The starting design is an 82-residue, three-helix minibinder that sits against a largely helical surface of an anti-sigma B factor antagonist from Streptosporangiaceae.

Target sequence: MSTLVHFVTHATGEHAELAVHGEIDASNTALLHDAIQQAVHGGRAVLVIDLTAITYLDSAGINTLFRIHRDLTRTGVELHLVAPVGCCSRYALNLVCAQRLVPIHDSRPELRSLPVARASGAAART

Starting binder: SSFKEKIKEEREEKEFERFIKEFKEQNKEFRKAAEKNPSEEELLEAIQELLEIVDPIQRFLKKFENSEAKKEFMKELDEFLD

The binder's second helix supplies most of the interface. Its L43, L44, I47, L50, L51 and V54 cover a hydrophobic patch that includes target I62, F66, L95, V96 and L101, while its Q48, D55 and Q58 form hydrogen bonds nearby. The first helix reaches target L95 and C97, and the third reaches target Y91 and N94.

All structures and binding effects here, however plausible, are computed rather than measured. Each step mutates the working design, meaning the best binder so far.

## Step 1

Is L50M+R59Q predicted to be harmful or helpful?

Result: Neither, apparently, so the working design is unchanged. Methionine rests on target V96 as leucine does, suggesting that a flexible hydrophobic side chain of similar size can fill the same role. Binder position 59 only grazes target Y56 with either residue.

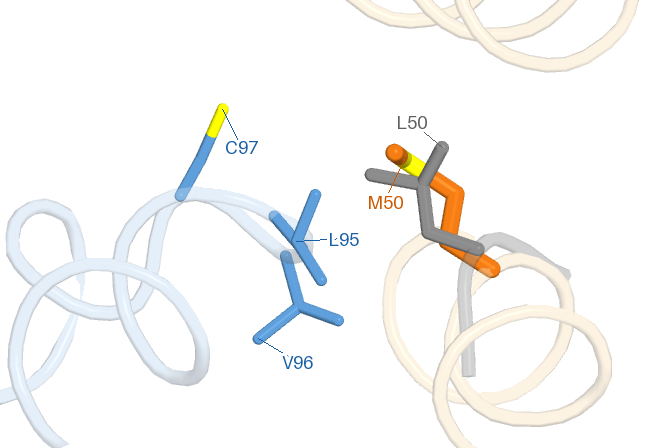
L50M beside target L95, V96 and C97, with the old side chain gray, the new one orange and target residues blue. Dashes in these pictures mark polar contacts in a single prediction; the discussion ignores those that don't recur across predictions.

## Step 2

Is E40K+L50A expected to be affinity-enhancing, affinity-reducing or neutral?

Result: Affinity-reducing in the prediction, and it is dropped. Binder L50 sits against target V96, whereas alanine only brushes that residue and its neighbor L95. E40K removes a faint contact with target L101. Binder V54 picks up target I62, but this probably cannot offset the lost hydrophobic cover.

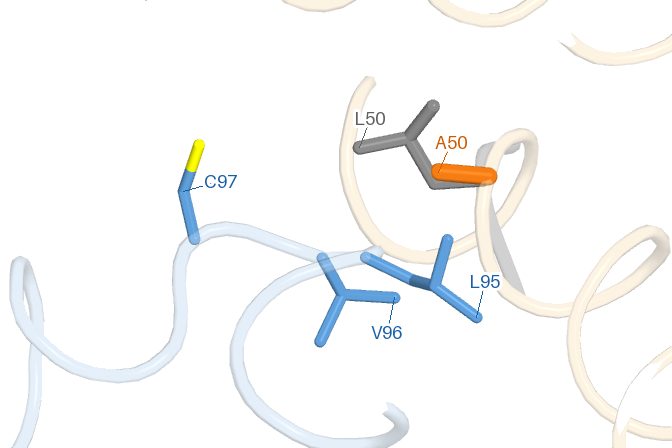
L50A near target L95, V96 and C97.

## Step 3

In predicted binding, is L44V+L50F an improvement or a regression over the working design?

Result: A regression, so neither mutation stays. Valine keeps the contact with target L101, and phenylalanine reaches target L95 as well as V96. Contacts are also added elsewhere, so they do not explain the decline. The rigid ring may fit poorly, or valine may suit the helix less well than leucine.

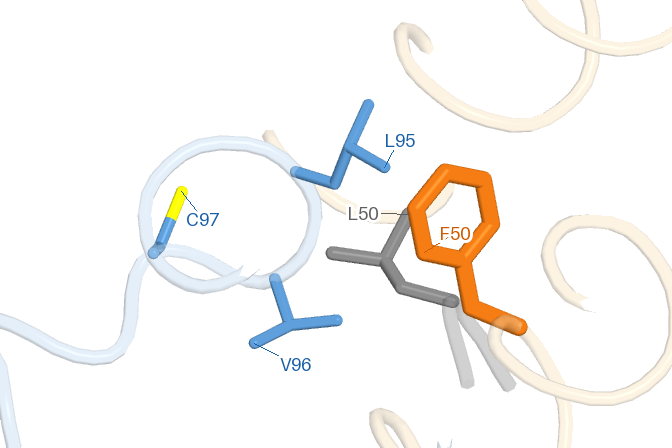
L50F near target L95, V96 and C97.

## Step 4

After D55N+K62R, is the binder expected to attach better than before?

Result: No, it is predicted to attach about as before, and the pair is set aside. Asparagine preserves the hydrogen bonds to the side chain and backbone of target S59, and removes a negative charge close to target D58. Arginine retains lysine's salt bridge to target E23 and its contact with target Y56. Relieving the charge repulsion seems to bring little.

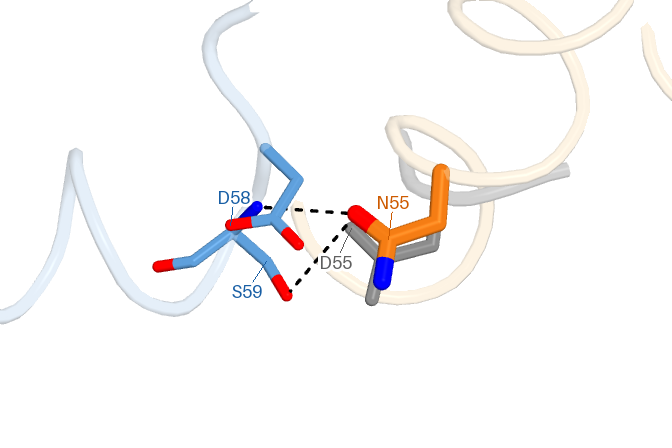
D55N beside target D58 and S59.

## Step 5

Does I53A+Q58N come out as harmful or helpful?

Result: Helpful, by prediction, and both mutations enter the working design. Binder position 53 has no lasting target contact before or after. Asparagine, like glutamine, lies against target Y56 and hydrogen-bonds to the backbone of target L57. Binder V54 gains target I62, while binder K62 leaves target Y56. Smaller side chains may let the second helix settle better, but neither mutation can be credited alone.

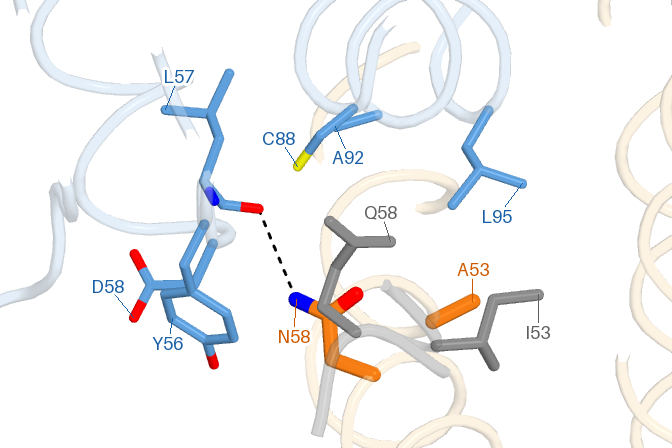
Q58N and I53A with target Y56, L57, D58, C88, A92 and L95.

## Step 6

How should the computed effect of N27D+D55E be classed: affinity-enhancing, affinity-reducing or neutral?

Result: Strongly affinity-reducing, as computed, and it is rejected. In the first helix, binder N27 hydrogen-bonds to the backbone of target L95; aspartate loses this bond, perhaps because it lacks the amide donor. Glutamate keeps the bonds to target S59 and the like charge near target D58. Its extra length may disturb the helix, since binder V54 loses target D58 and I62, and binder I57 loses target L95.

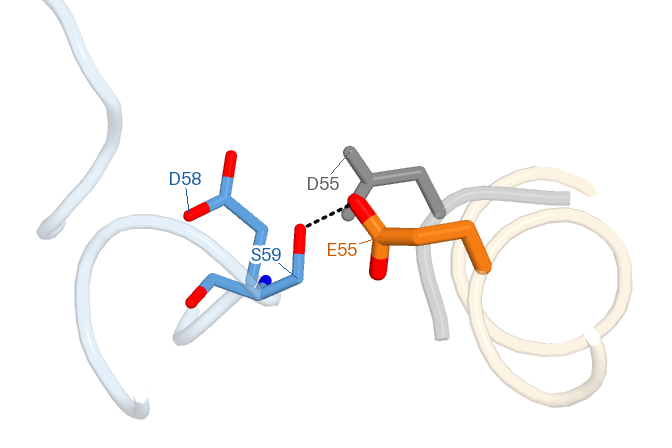
D55E beside target D58 and S59.

## Step 7

Is I7L+K70Q an improvement or a regression in modelled binding?

Result: An improvement, and both mutations are carried forward. Binder position 7 lies in the first helix and position 70 in the third. Neither holds a stable contact with the target before or after, so the contacts leave this gain unexplained.

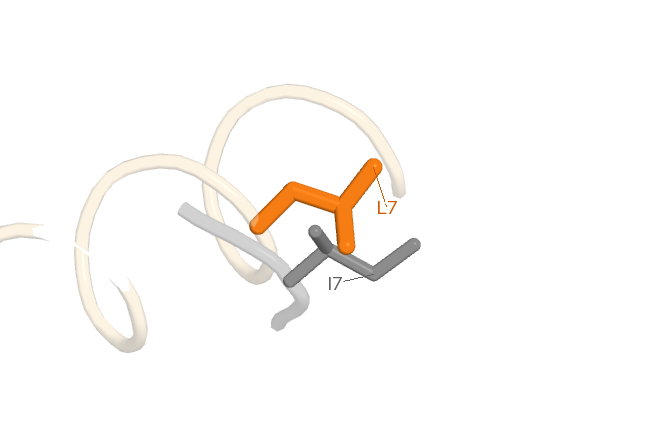
I7L, with no target residue close enough to be drawn.

## Step 8

Does E40H+L51I make the modelled binder attach better?

Result: No, predicted attachment is about the same, and the working design stands. Histidine keeps glutamate's contact with target L101 and adds a hydrogen bond to target H69. Isoleucine touches target S59, I62, N63 and V96, as leucine does, and adds target F66. Binder V54, however, loses target L95, so gains and losses may cancel.

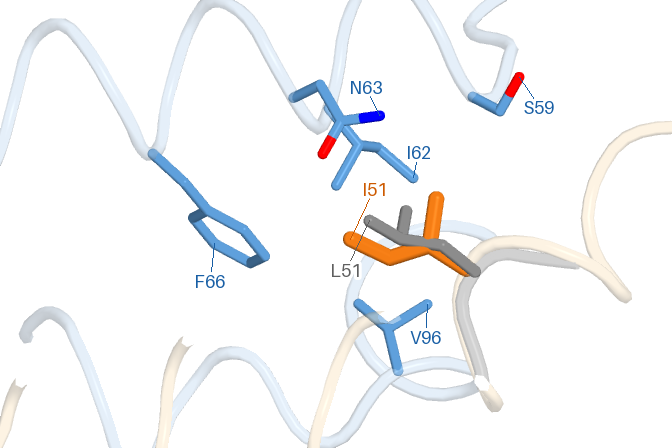
L51I among target S59, I62, N63, F66 and V96.

## Step 9

Is I47W+D55H expected to be harmful or helpful?

Result: Very harmful, apparently, and it is discarded. Binder I47 nestles against target F66, V96 and L101. Tryptophan reaches target I62 but trades hydrophobic contact with target V96 for a hydrogen bond to its backbone. Histidine loses aspartate's bonds to target S59 and hardly meets it. Both crowding in the patch and loss of a polar anchor may contribute.

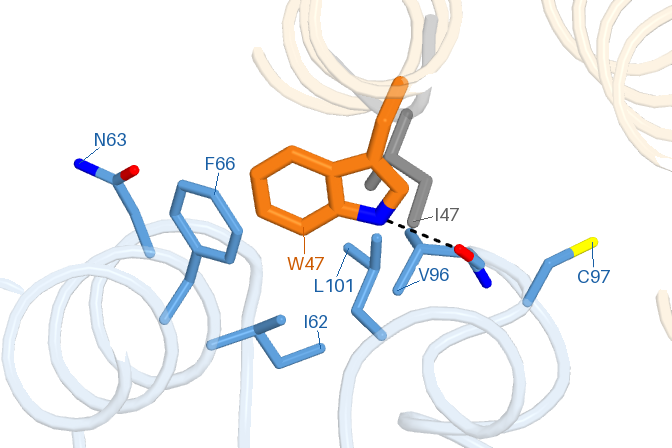
I47W among target I62, N63, F66, V96, C97 and L101.

## Step 10

Is L43F+V54I predicted to enhance affinity, reduce it or leave it unchanged?

Result: Predicted affinity falls sharply, so neither is kept. Phenylalanine retains leucine's contacts with target R100 and L101. At binder position 54, isoleucine keeps target S59 and L95 but exchanges target D58 and I62 for V96. Binder N27 also loses its hydrogen bond, and binder I47 loses target L101, suggesting that added bulk disturbs a close fit.

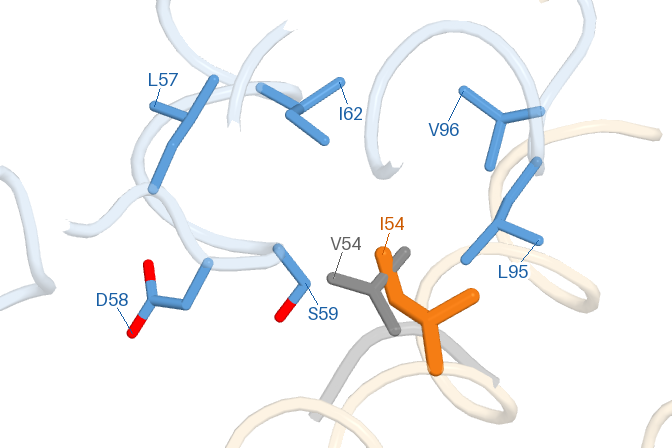
V54I among target L57, D58, S59, I62, L95 and V96.

## Step 11

For computed binding, does F30Y+L44D mark an improvement or a regression?

Result: A regression, leaving the working design as it is. Binder F30 leans on target C97 and R100, and binder L44 on target F66 and L101. Neither replacement keeps a steady contact, and binder I47 loses target V96 too. These largely nonpolar sites probably offer little compensation for burying a hydroxyl or a charge.

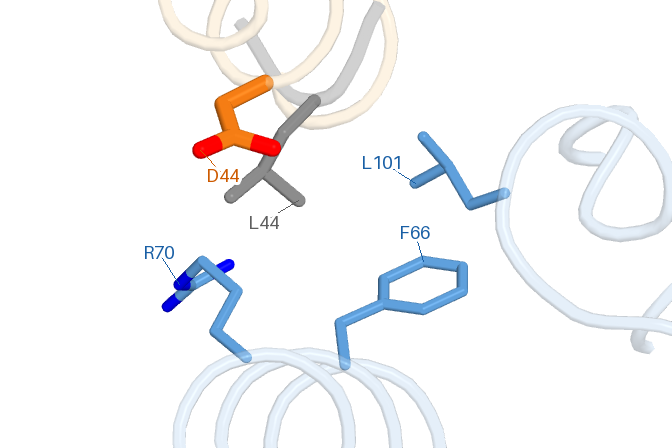
L44D near target F66, R70 and L101.

## Step 12

With F23M+A34I, is the binder predicted to attach better?

Result: No, it is expected to attach less well, and both first-helix mutations are dropped. Methionine loses phenylalanine's contact with target L95. Alanine's snug contact with target R100 gives way to a backbone hydrogen bond from isoleucine. The binder shifts, possibly to accommodate the larger residue: its K62 gains a salt bridge to target D25, but its N27 loses the bond to target L95.

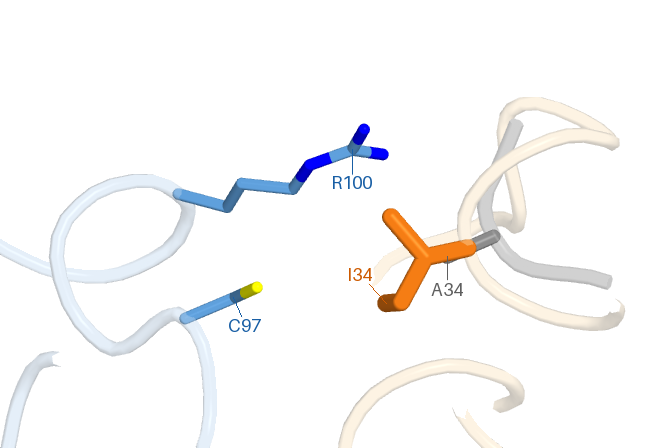
A34I near target C97 and R100, with the old binder laid onto the new pose.

## Step 13

Does A34L+I47Q look harmful or helpful in the prediction?

Result: Harmful, apparently, so it is not adopted. Leucine meets target R100 just as alanine does. Glutamine keeps target F66 and hydrogen-bonds to the backbone of target V96 and C97, but gives up isoleucine's hydrophobic contacts with target V96 and L101. The new bonds may not repay the cost of taking an amide out of water.

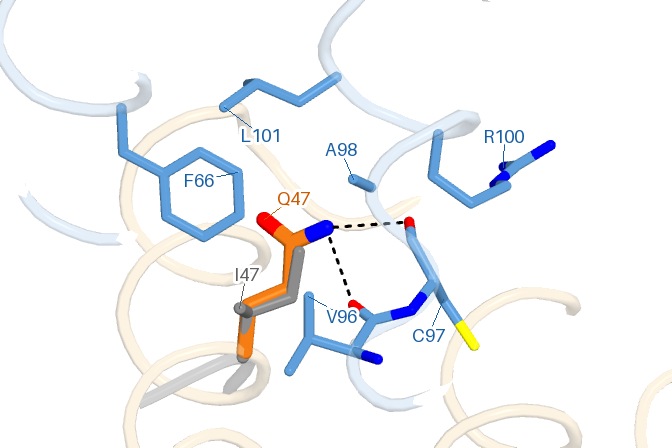
I47Q among target F66, V96, C97, A98, R100 and L101.

## Step 14

Is L61Y+M74K modelled as affinity-enhancing, affinity-reducing or neutral?

Result: Affinity-enhancing, by prediction, and both join the working design. Binder L61, in the second helix, has no lasting target contact, whereas tyrosine lies against target Y91 and hydrogen-bonds to it. Lysine in the third helix maintains methionine's contact with that same ring, though binder L77 loses target L95. The tyrosine pairing is a plausible source of the gain, but it is not tested alone.

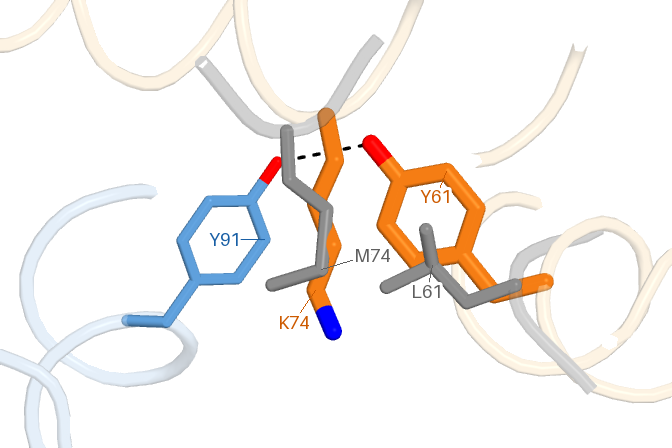
M74K and L61Y around target Y91.

## Step 15

In expected binding, is F30L+L50Y an improvement or a regression?

Result: A large regression, and it is rejected. At binder position 30, leucine keeps target C97 but swaps target R100 for V96. At binder position 50, tyrosine loses target V96 and finds no steady partner. Binder V54 loses target D58 and I62, and binder Y61 loses its hydrogen bond, so a poor local fit may unsettle the wider interface.

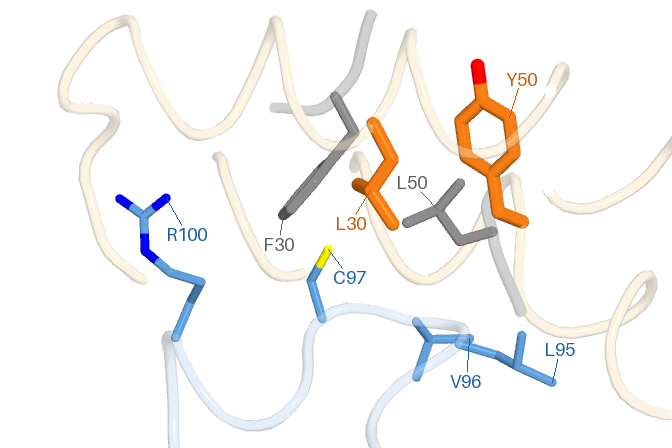
F30L and L50Y near target L95, V96, C97 and R100.

## Step 16

After D55Y+K74V, should the binder be expected to attach better?

Result: No, predicted attachment is far worse, and the working design is retained. Beforehand, binder D55 hydrogen-bonds to target S59 and binder K74 touches target Y91. The variant cannot be placed reliably on the target, so its contacts are unknown. A bulky ring at position 55 is a reasonable suspect given the earlier glutamate and histidine variants, although K74V may contribute.

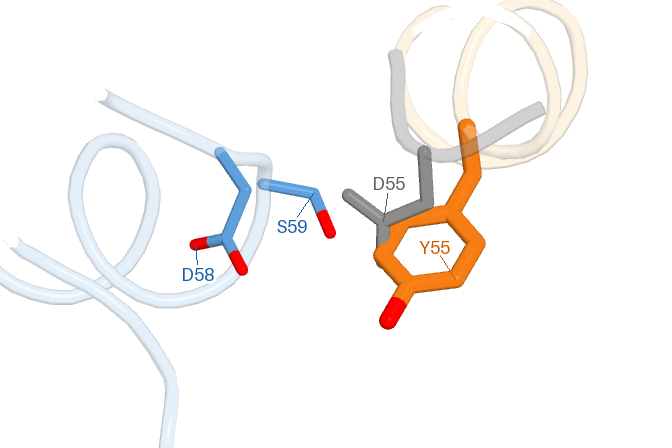
D55Y beside target D58 and S59.

## What the target wants

The best design carries I7L+I53A+Q58N+L61Y+K70Q+M74K and is predicted to be far better than the start.

Final binder: SSFKEKLKEEREEKEFERFIKEFKEQNKEFRKAAEKNPSEEELLEAIQELLEAVDPINRFYKKFENSEAQKEFKKELDEFLD

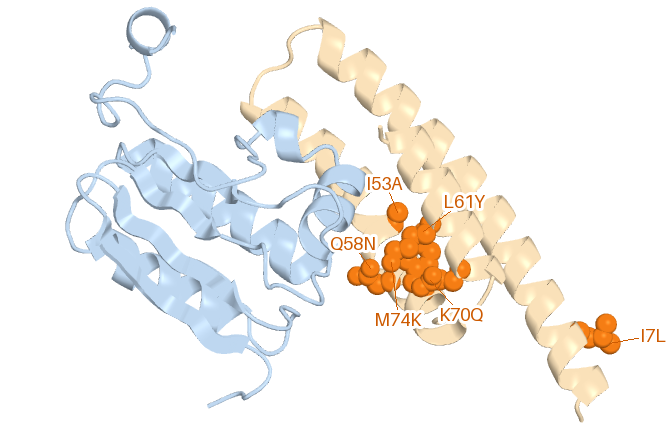
The whole final complex, with the target pale blue, the binder pale orange and side chains that differ from the start as orange spheres.

The predictions favor moderately sized hydrophobic side chains along the second helix, facing target I62, F66, L95, V96 and L101. On the binder, that means leucine at 43 and 44, isoleucine at 47, leucine or methionine at 50, leucine or isoleucine at 51, and valine at 54. Binder F23, F30 and the small A34 flank this row, covering target L95, C97 and R100.

Around that core, they favor compact hydrogen-bonding residues: binder N27 for the backbone of target L95, aspartate or asparagine at 55 for target S59, and binder N58 for the backbone of target L57. Binder Y61, alongside K74, suits target Y91.

Because mutations come in pairs, lessons about single positions remain inferences. Still, the predictions argue against larger residues at binder positions 34 and 55, alanine or aromatic rings at 50, tryptophan at 47, polar replacements at 44 and 47, and enlarging 43 and 54 together. They favor preserving the close fit of the core while adding contacts at its edge.